# Fitting a nanobody to a Spirochaetales DNA-binding protein

The nanobody covers a patch of helices and connecting loops on a DNA-binding protein from Spirochaetales, where hydrophobic side chains lie among polar and charged ones.

Target sequence: MKVMTSLRALLALNMKEQRRISGISQAKLAEKVNTSTHYIGMIETGKKFPSPEMLERIAAALAIDSPDLFSKKDYSPDAIKKFEEQVLQDIENVMAARLKELQQDTQRKS

Starting nanobody: DVQLQESGGGLVQAGGSLRLSCAASGSISGFRSMGWWRQAPGKEREFVARISGRGRTFLADSVKGRFTISIDSAENTLALQMNRLKPEDTAVYYCFADYRKVYWGQGTQVTVSS

Predicted structure:
Amino acid sequence: MKVMTSLRALLALNMKEQRRISGISQAKLAEKVNTSTHYIGMIETGKKFPSPEMLERIAAALAIDSPDLFSKKDYSPDAIKKFEEQVLQDIENVMAARLKELQQDTQRKS
Amino acid sequence: DVQLQESGGGLVQAGGSLRLSCAASGSISGFRSMGWWRQAPGKEREFVARISGRGRTFLADSVKGRFTISIDSAENTLALQMNRLKPEDTAVYYCFADYRKVYWGQGTQVTVSS
């Protein structure tokens, strides 16, 4: 499977963000998954790609589910779908309000 | 859009317990994680605890063994059980939800008297 952004880049970006959310350093993450800080740094610069087993330990240490290590930075499929649904609802609400105003204005002018 | 509301804060004696809750209004499906940060007066924000949708948890070393984080699926709420509280735990506690972006609650005050 070919991705628009490499798996290495997605992992690097997501690990950095998820460490920030937990307020932990590369050294603290390395400690939790029993590896070197250097190795975590290499993953986060795209220079190394961990084994499936290490990916599971990283996800557990970050308190996320393993697939989330590869989410696109601002979007997941569910988030995109929910965003689209909310936009459609907002449009419908605005349209309904504007039609009500038009009906009221028409009654006033008549 | 996600709105988070904390509750359960208050004043408690050292050694006591409190249970914080965080209710989400709107859709909460698809959260990568939820959790808590805290901020004491004059100090920087400090991570407290985090939980994934499948129940993976991570707690700060300063609260490990004393605090427990959970999601109550029946009530769609995040909880933080705080036991053996110390004056150092005095802070405003903020709930967060990591979804498309990180959403934050308004905060609830926890005060632990010595």

All structures and outcomes here come from computation, not laboratory measurement. Residues are numbered sequentially along each chain, without an antibody scheme. Each variant mutates the template, meaning the best nanobody so far.

## I28V and G53T

How does the I28V/G53T variant fare against the target, compared with the starting template? It is predicted to fare about equally, so the template stays. CDR1 position 28 makes no steady contact either way. In CDR2, Thr53 gains a hydrogen bond to target Asp65 while the binder's Ser52 loses its own.

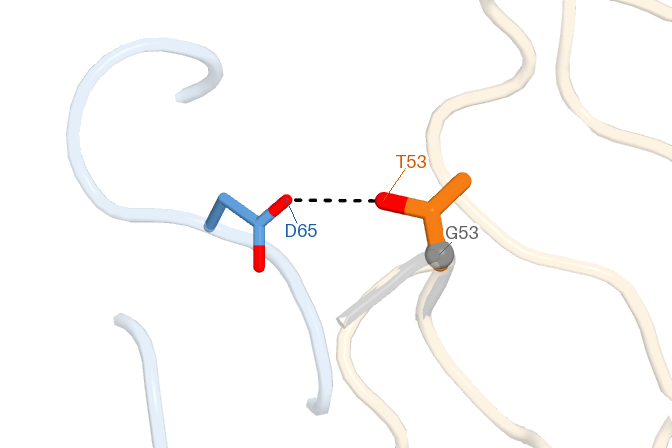
G53T beside target Asp65, with the old residue gray, the new orange and target residues blue. Throughout, dashed lines are the polar contacts of just the one model drawn; the discussion ignores those that don't recur across predictions.

## G53S

Would the nanobody bind better or worse after G53S? Neither: predicted binding is similar, and the template stays. Serine hydrogen-bonds to target Asp65, which glycine only grazes, but this bond apparently adds little.

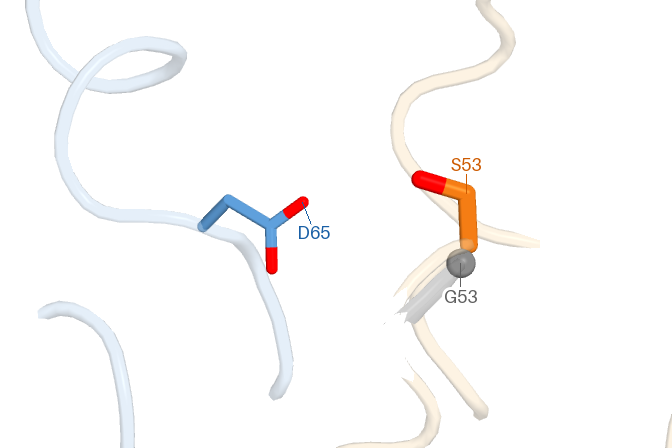
G53S beside target Asp65.

## G53R

How would you characterise the impact of G53R on the bound state? The modelled complex is stabilised, and the mutation is kept. Arginine forms salt bridges with target Asp65 and Asp68. Its reach and positive charge probably suit this acidic patch better than a short hydroxyl side chain does.

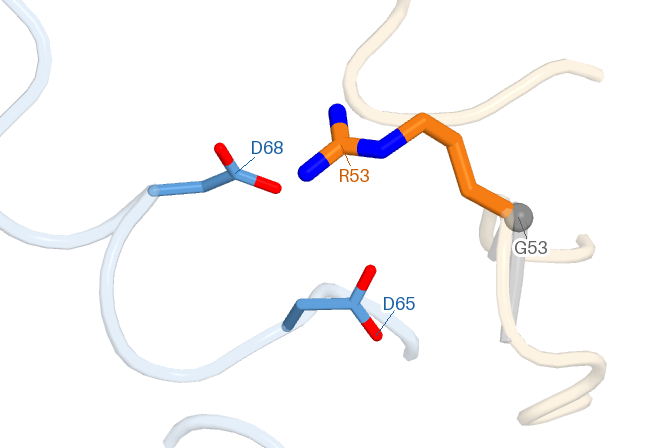
G53R with target Asp65 and Asp68.

## D98T

Is D98T tolerated without loss of affinity? No, predicted affinity falls, so CDR3 keeps Asp98. Threonine still rests against target Ile21 but gives up a hydrogen bond to Gln18 and a salt bridge to Lys73, suggesting that the carboxylate matters. Contacts of the binder's Arg32 also shift.

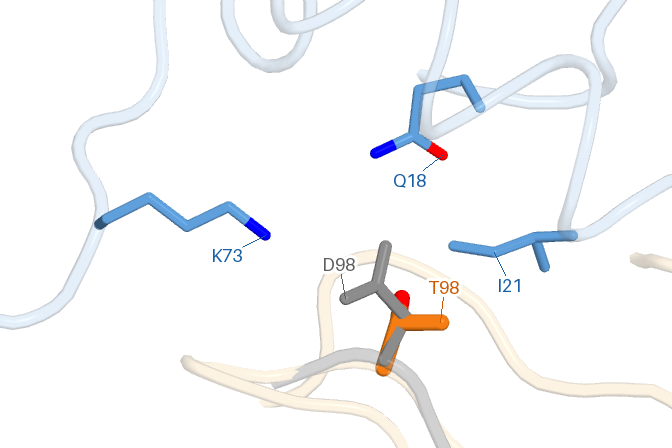
D98T with target Gln18, Ile21 and Lys73.

## F58L and Y99S

How does the F58L/Y99S variant compare with the template? It is predicted to fare better and becomes the template. In CDR2, Phe58 lies against target Ser22, Ile24 and Lys32, whereas leucine only skims the surface. In CDR3, Ser99 brushes target Lys73, where tyrosine has no steady contact. The binder's Arg100 gains a salt bridge to target Asp74, while its Arg53 loses the one to Asp65. Neither mutation can be credited alone.

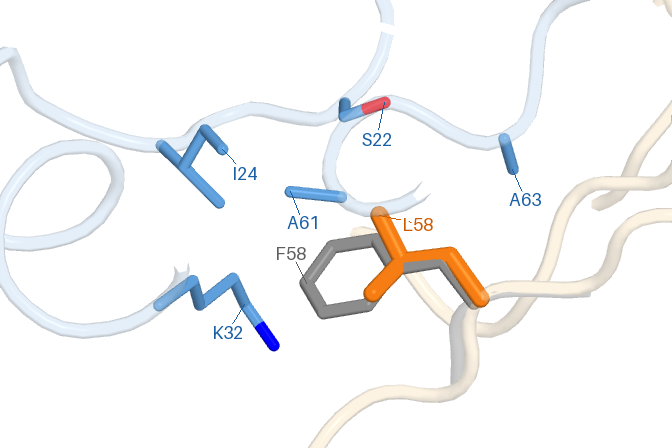
F58L with target Ser22, Ile24, Lys32, Ala61 and Ala63.

## S33I and R53N

Would binding be better or worse after S33I and R53N? Worse, by prediction, so both are dropped. In CDR1, Ser33 grazes target Ala63, while isoleucine settles against Ile64. Asn53 forfeits the salt bridge to target Asp68, and the binder's Arg50 loses several contacts. Lost charge, added bulk or both may be responsible.

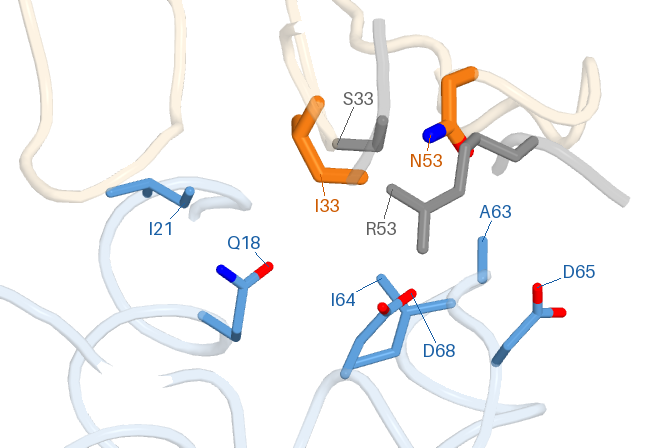
S33I and R53N with target Gln18, Ala63, Ile64, Asp65 and Asp68.

## S33N and S52T

What do S33N and S52T do to the bound state? They destabilise the modelled complex and are discarded. Asn33 gains a hydrogen bond to target Gln18, but Thr52 in CDR2 loses serine's bond to target Asp65 and most of its contact with Ile64. The binder's Arg53 also loses its salt bridge, and its Arg50 some contacts, possibly through crowding.

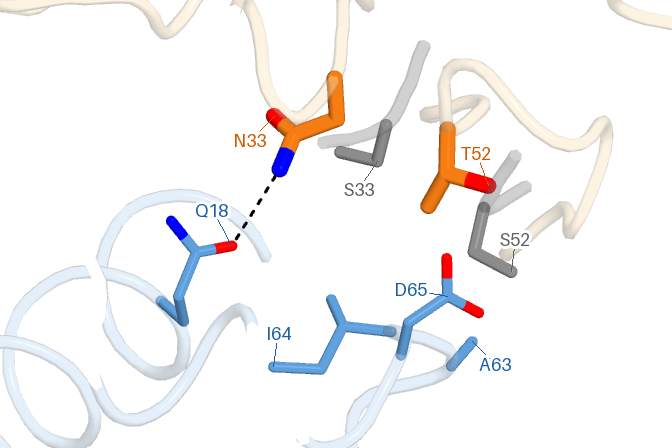
S33N and S52T with target Gln18, Ala63, Ile64 and Asp65.

## D98E and R100T

Are D98E and R100T tolerated without loss of affinity? Yes, predicted affinity is about unchanged, and the template stays. Both CDR3 salt bridges, to target Lys73 and Asp74, disappear, but Glu98 still contacts target Ile21 and hydrogen-bonds to Gln18. Read alongside D98T, this suggests that the hydrogen bond matters more than the bridges.

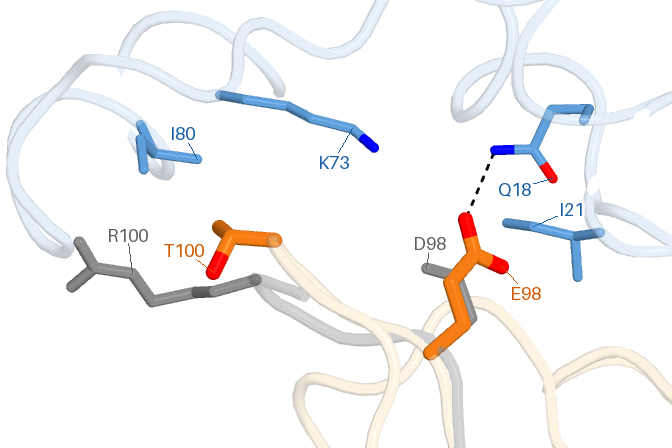
D98E and R100T, with the old binder overlaid on the new pose, near target Gln18, Ile21 and Lys73.

## R50S and R100V

How does the R50S/R100V variant fare? About equally in the prediction, leaving the template unchanged. Arg50 in CDR2 hydrogen-bonds to target Gln18, Ser22 and Leu62, and serine loses that whole network. Val100 trades a salt bridge for a backbone hydrogen bond with target Asp74. The contacts do not explain why these losses cost so little.

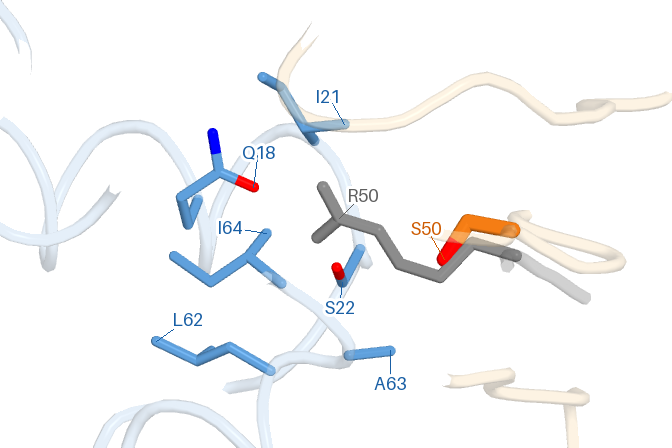
R50S with target Gln18, Ile21, Ser22, Leu62 and Ala63.

## V102P

Would the nanobody bind better or worse after V102P? It is expected to bind worse, so CDR3 keeps Val102. Valine sits against target Ile21, whereas proline only brushes Glu17 and Lys73. Losing hydrophobic contact is a likely cause, though proline may also constrain the backbone.

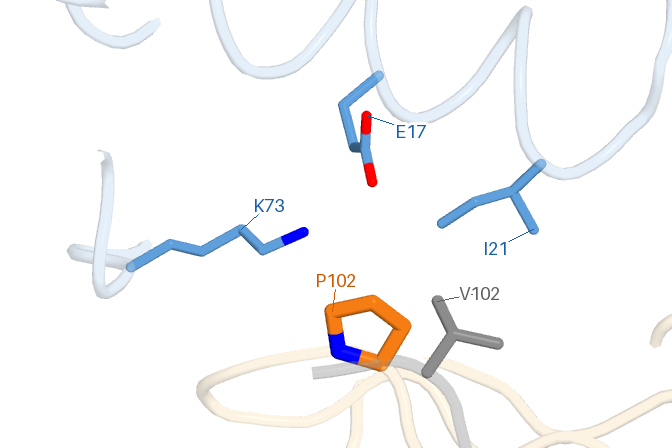
V102P with target Glu17, Ile21 and Lys73.

## S52L

How does S52L affect the bound state? The modelled complex is greatly destabilised, and Ser52 stays. Leucine contacts target Ala63 and Ile64 but cannot replace serine's hydrogen bond to Asp65, and the binder's Arg50 loses contacts. Since the I28V/G53T variant loses that same bond with little effect, bulk is probably part of the problem.

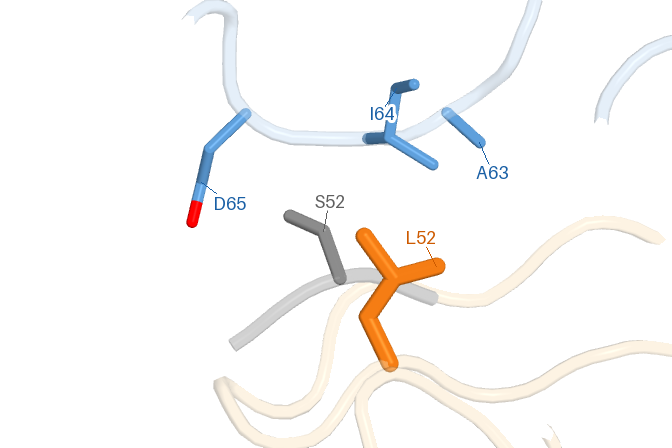
S52L with target Ala63, Ile64 and Asp65.

## R32Y and R54S

Are R32Y and R54S tolerated without loss of affinity? Yes, predicted affinity even improves, and both join the template. In CDR1, Tyr32 keeps contact with target Asp68, adds Ser71 and removes a positive charge from beside Lys73. In CDR2, Ser54 retains a backbone hydrogen bond to target Asp65 and adds one from its side chain. The binder's Ser99 also gains a backbone bond to target Lys73. Reduced repulsion and the new bonds may all contribute.

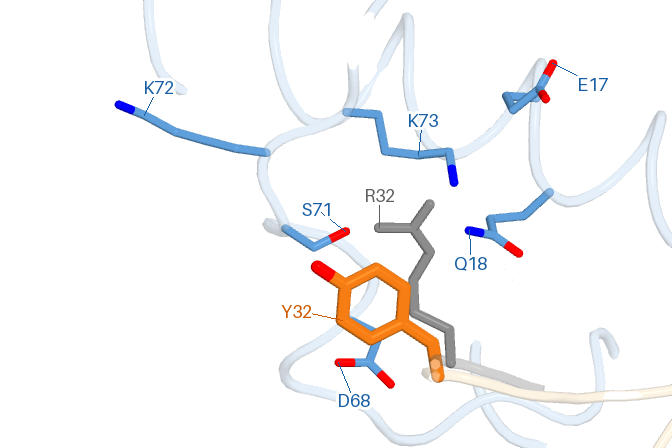
R32Y with target Asp68, Ser71 and Lys73.

## R56I

How does the R56I variant fare against the target? It is predicted to do about equally, so CDR2 keeps Arg56. Isoleucine loses the salt bridge to target Glu56 and the hydrogen bond to Ile64's backbone, yet still covers Ala60 and Ala63. That nonpolar contact may be what counts here.

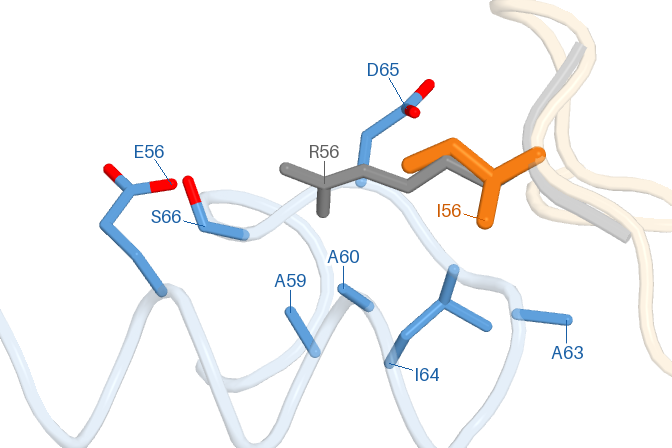
R56I with target Glu56, Ala60, Ala63 and Ile64.

## S33Y

Would binding be better or worse after S33Y? Far worse, by prediction, and Ser33 stays. Serine only grazes target Ala63, but with tyrosine the nanobody cannot be placed reliably, leaving no contacts to interpret. The ring may simply be too large.

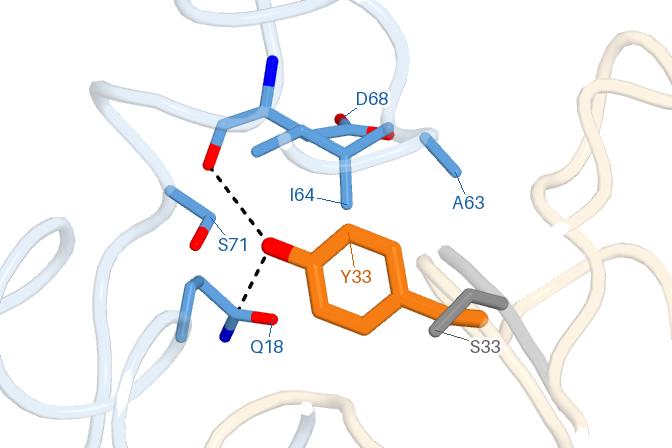
S33Y with target Gln18, Ala63, Ile64, Asp68 and Ser71.

## S54R and R56N

What is the impact of S54R and R56N on the bound state? The computed complex is destabilised, and neither is kept. Arg54 touches target Asp65 without serine's two hydrogen bonds, while Asn56 loses arginine's polar contacts and only skims target Ala60 and Ala63. Either change could account for the decline.

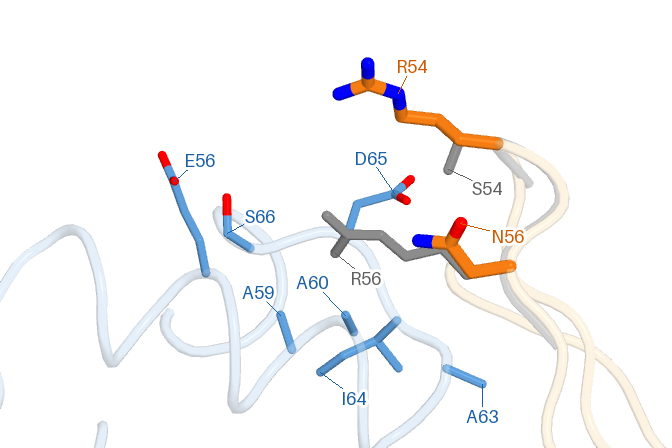
S54R and R56N with target Glu56, Ala60, Ala63, Ile64 and Asp65.

## Y32I

Is Y32I tolerated without loss of affinity? Yes, predicted affinity rises, and this variant becomes the template. Isoleucine preserves tyrosine's contacts with target Asp68 and Ser71 and also reaches Ile64. That added hydrophobic packing plausibly explains the gain.

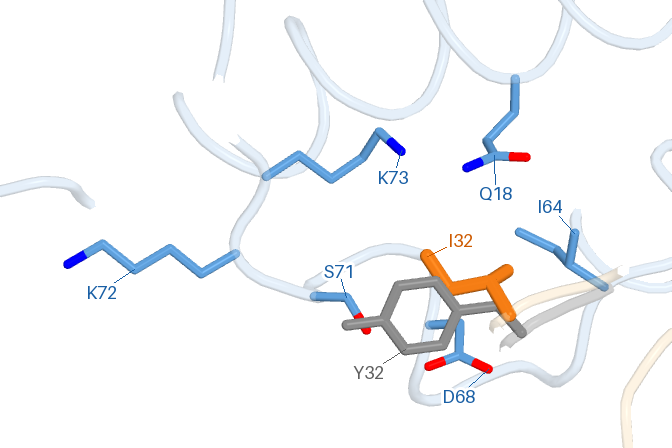
Y32I with target Ile64, Asp68 and Ser71.

## What this target wants from a binder

The best design carries R32I, G53R, R54S, F58L and Y99S, and is predicted to bind far better than the starting nanobody.

Final sequence: DVQLQESGGGLVQAGGSLRLSCAASGSISGFISMGWWRQAPGKEREFVARISRSGRTLLADSVKGRFTISIDSAENTLALQMNRLKPEDTAVYYCFADSRKVYWGQGTQVTVSS

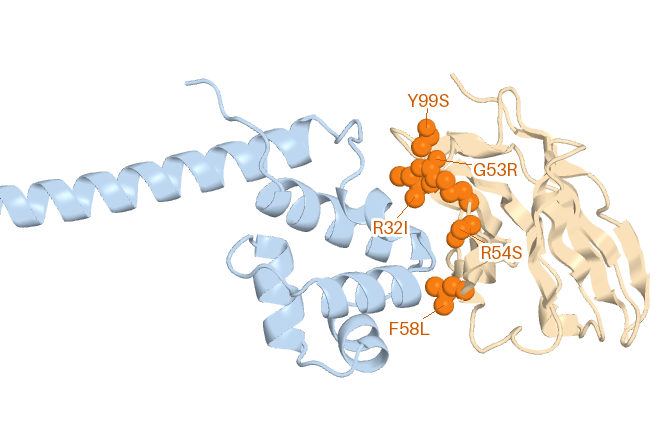
The final complex, with the target pale blue, the binder pale orange and side chains that differ from the start as orange spheres.

The predictions favor hydrophobic cover for two target isoleucines: the binder's Trp37, Phe96 and Val102 meet Ile21, and its Ile32 meets Ile64. Facing target Asp65 and Asp68, they favor arginine at binder position 53 between small hydrogen-bonding serines at 52 and 54. Binder position 98 appears to need an acidic side chain that bonds to target Gln18, and position 56 one that covers target Ala60 and Ala63.

They disfavor larger side chains at binder positions 33 and 52, proline at 102, and possibly positive charge at 32. Salt bridges vary in worth: those introduced by the binder's Arg53 accompany a predicted gain, while those of its Arg56 and Arg100 appear dispensable.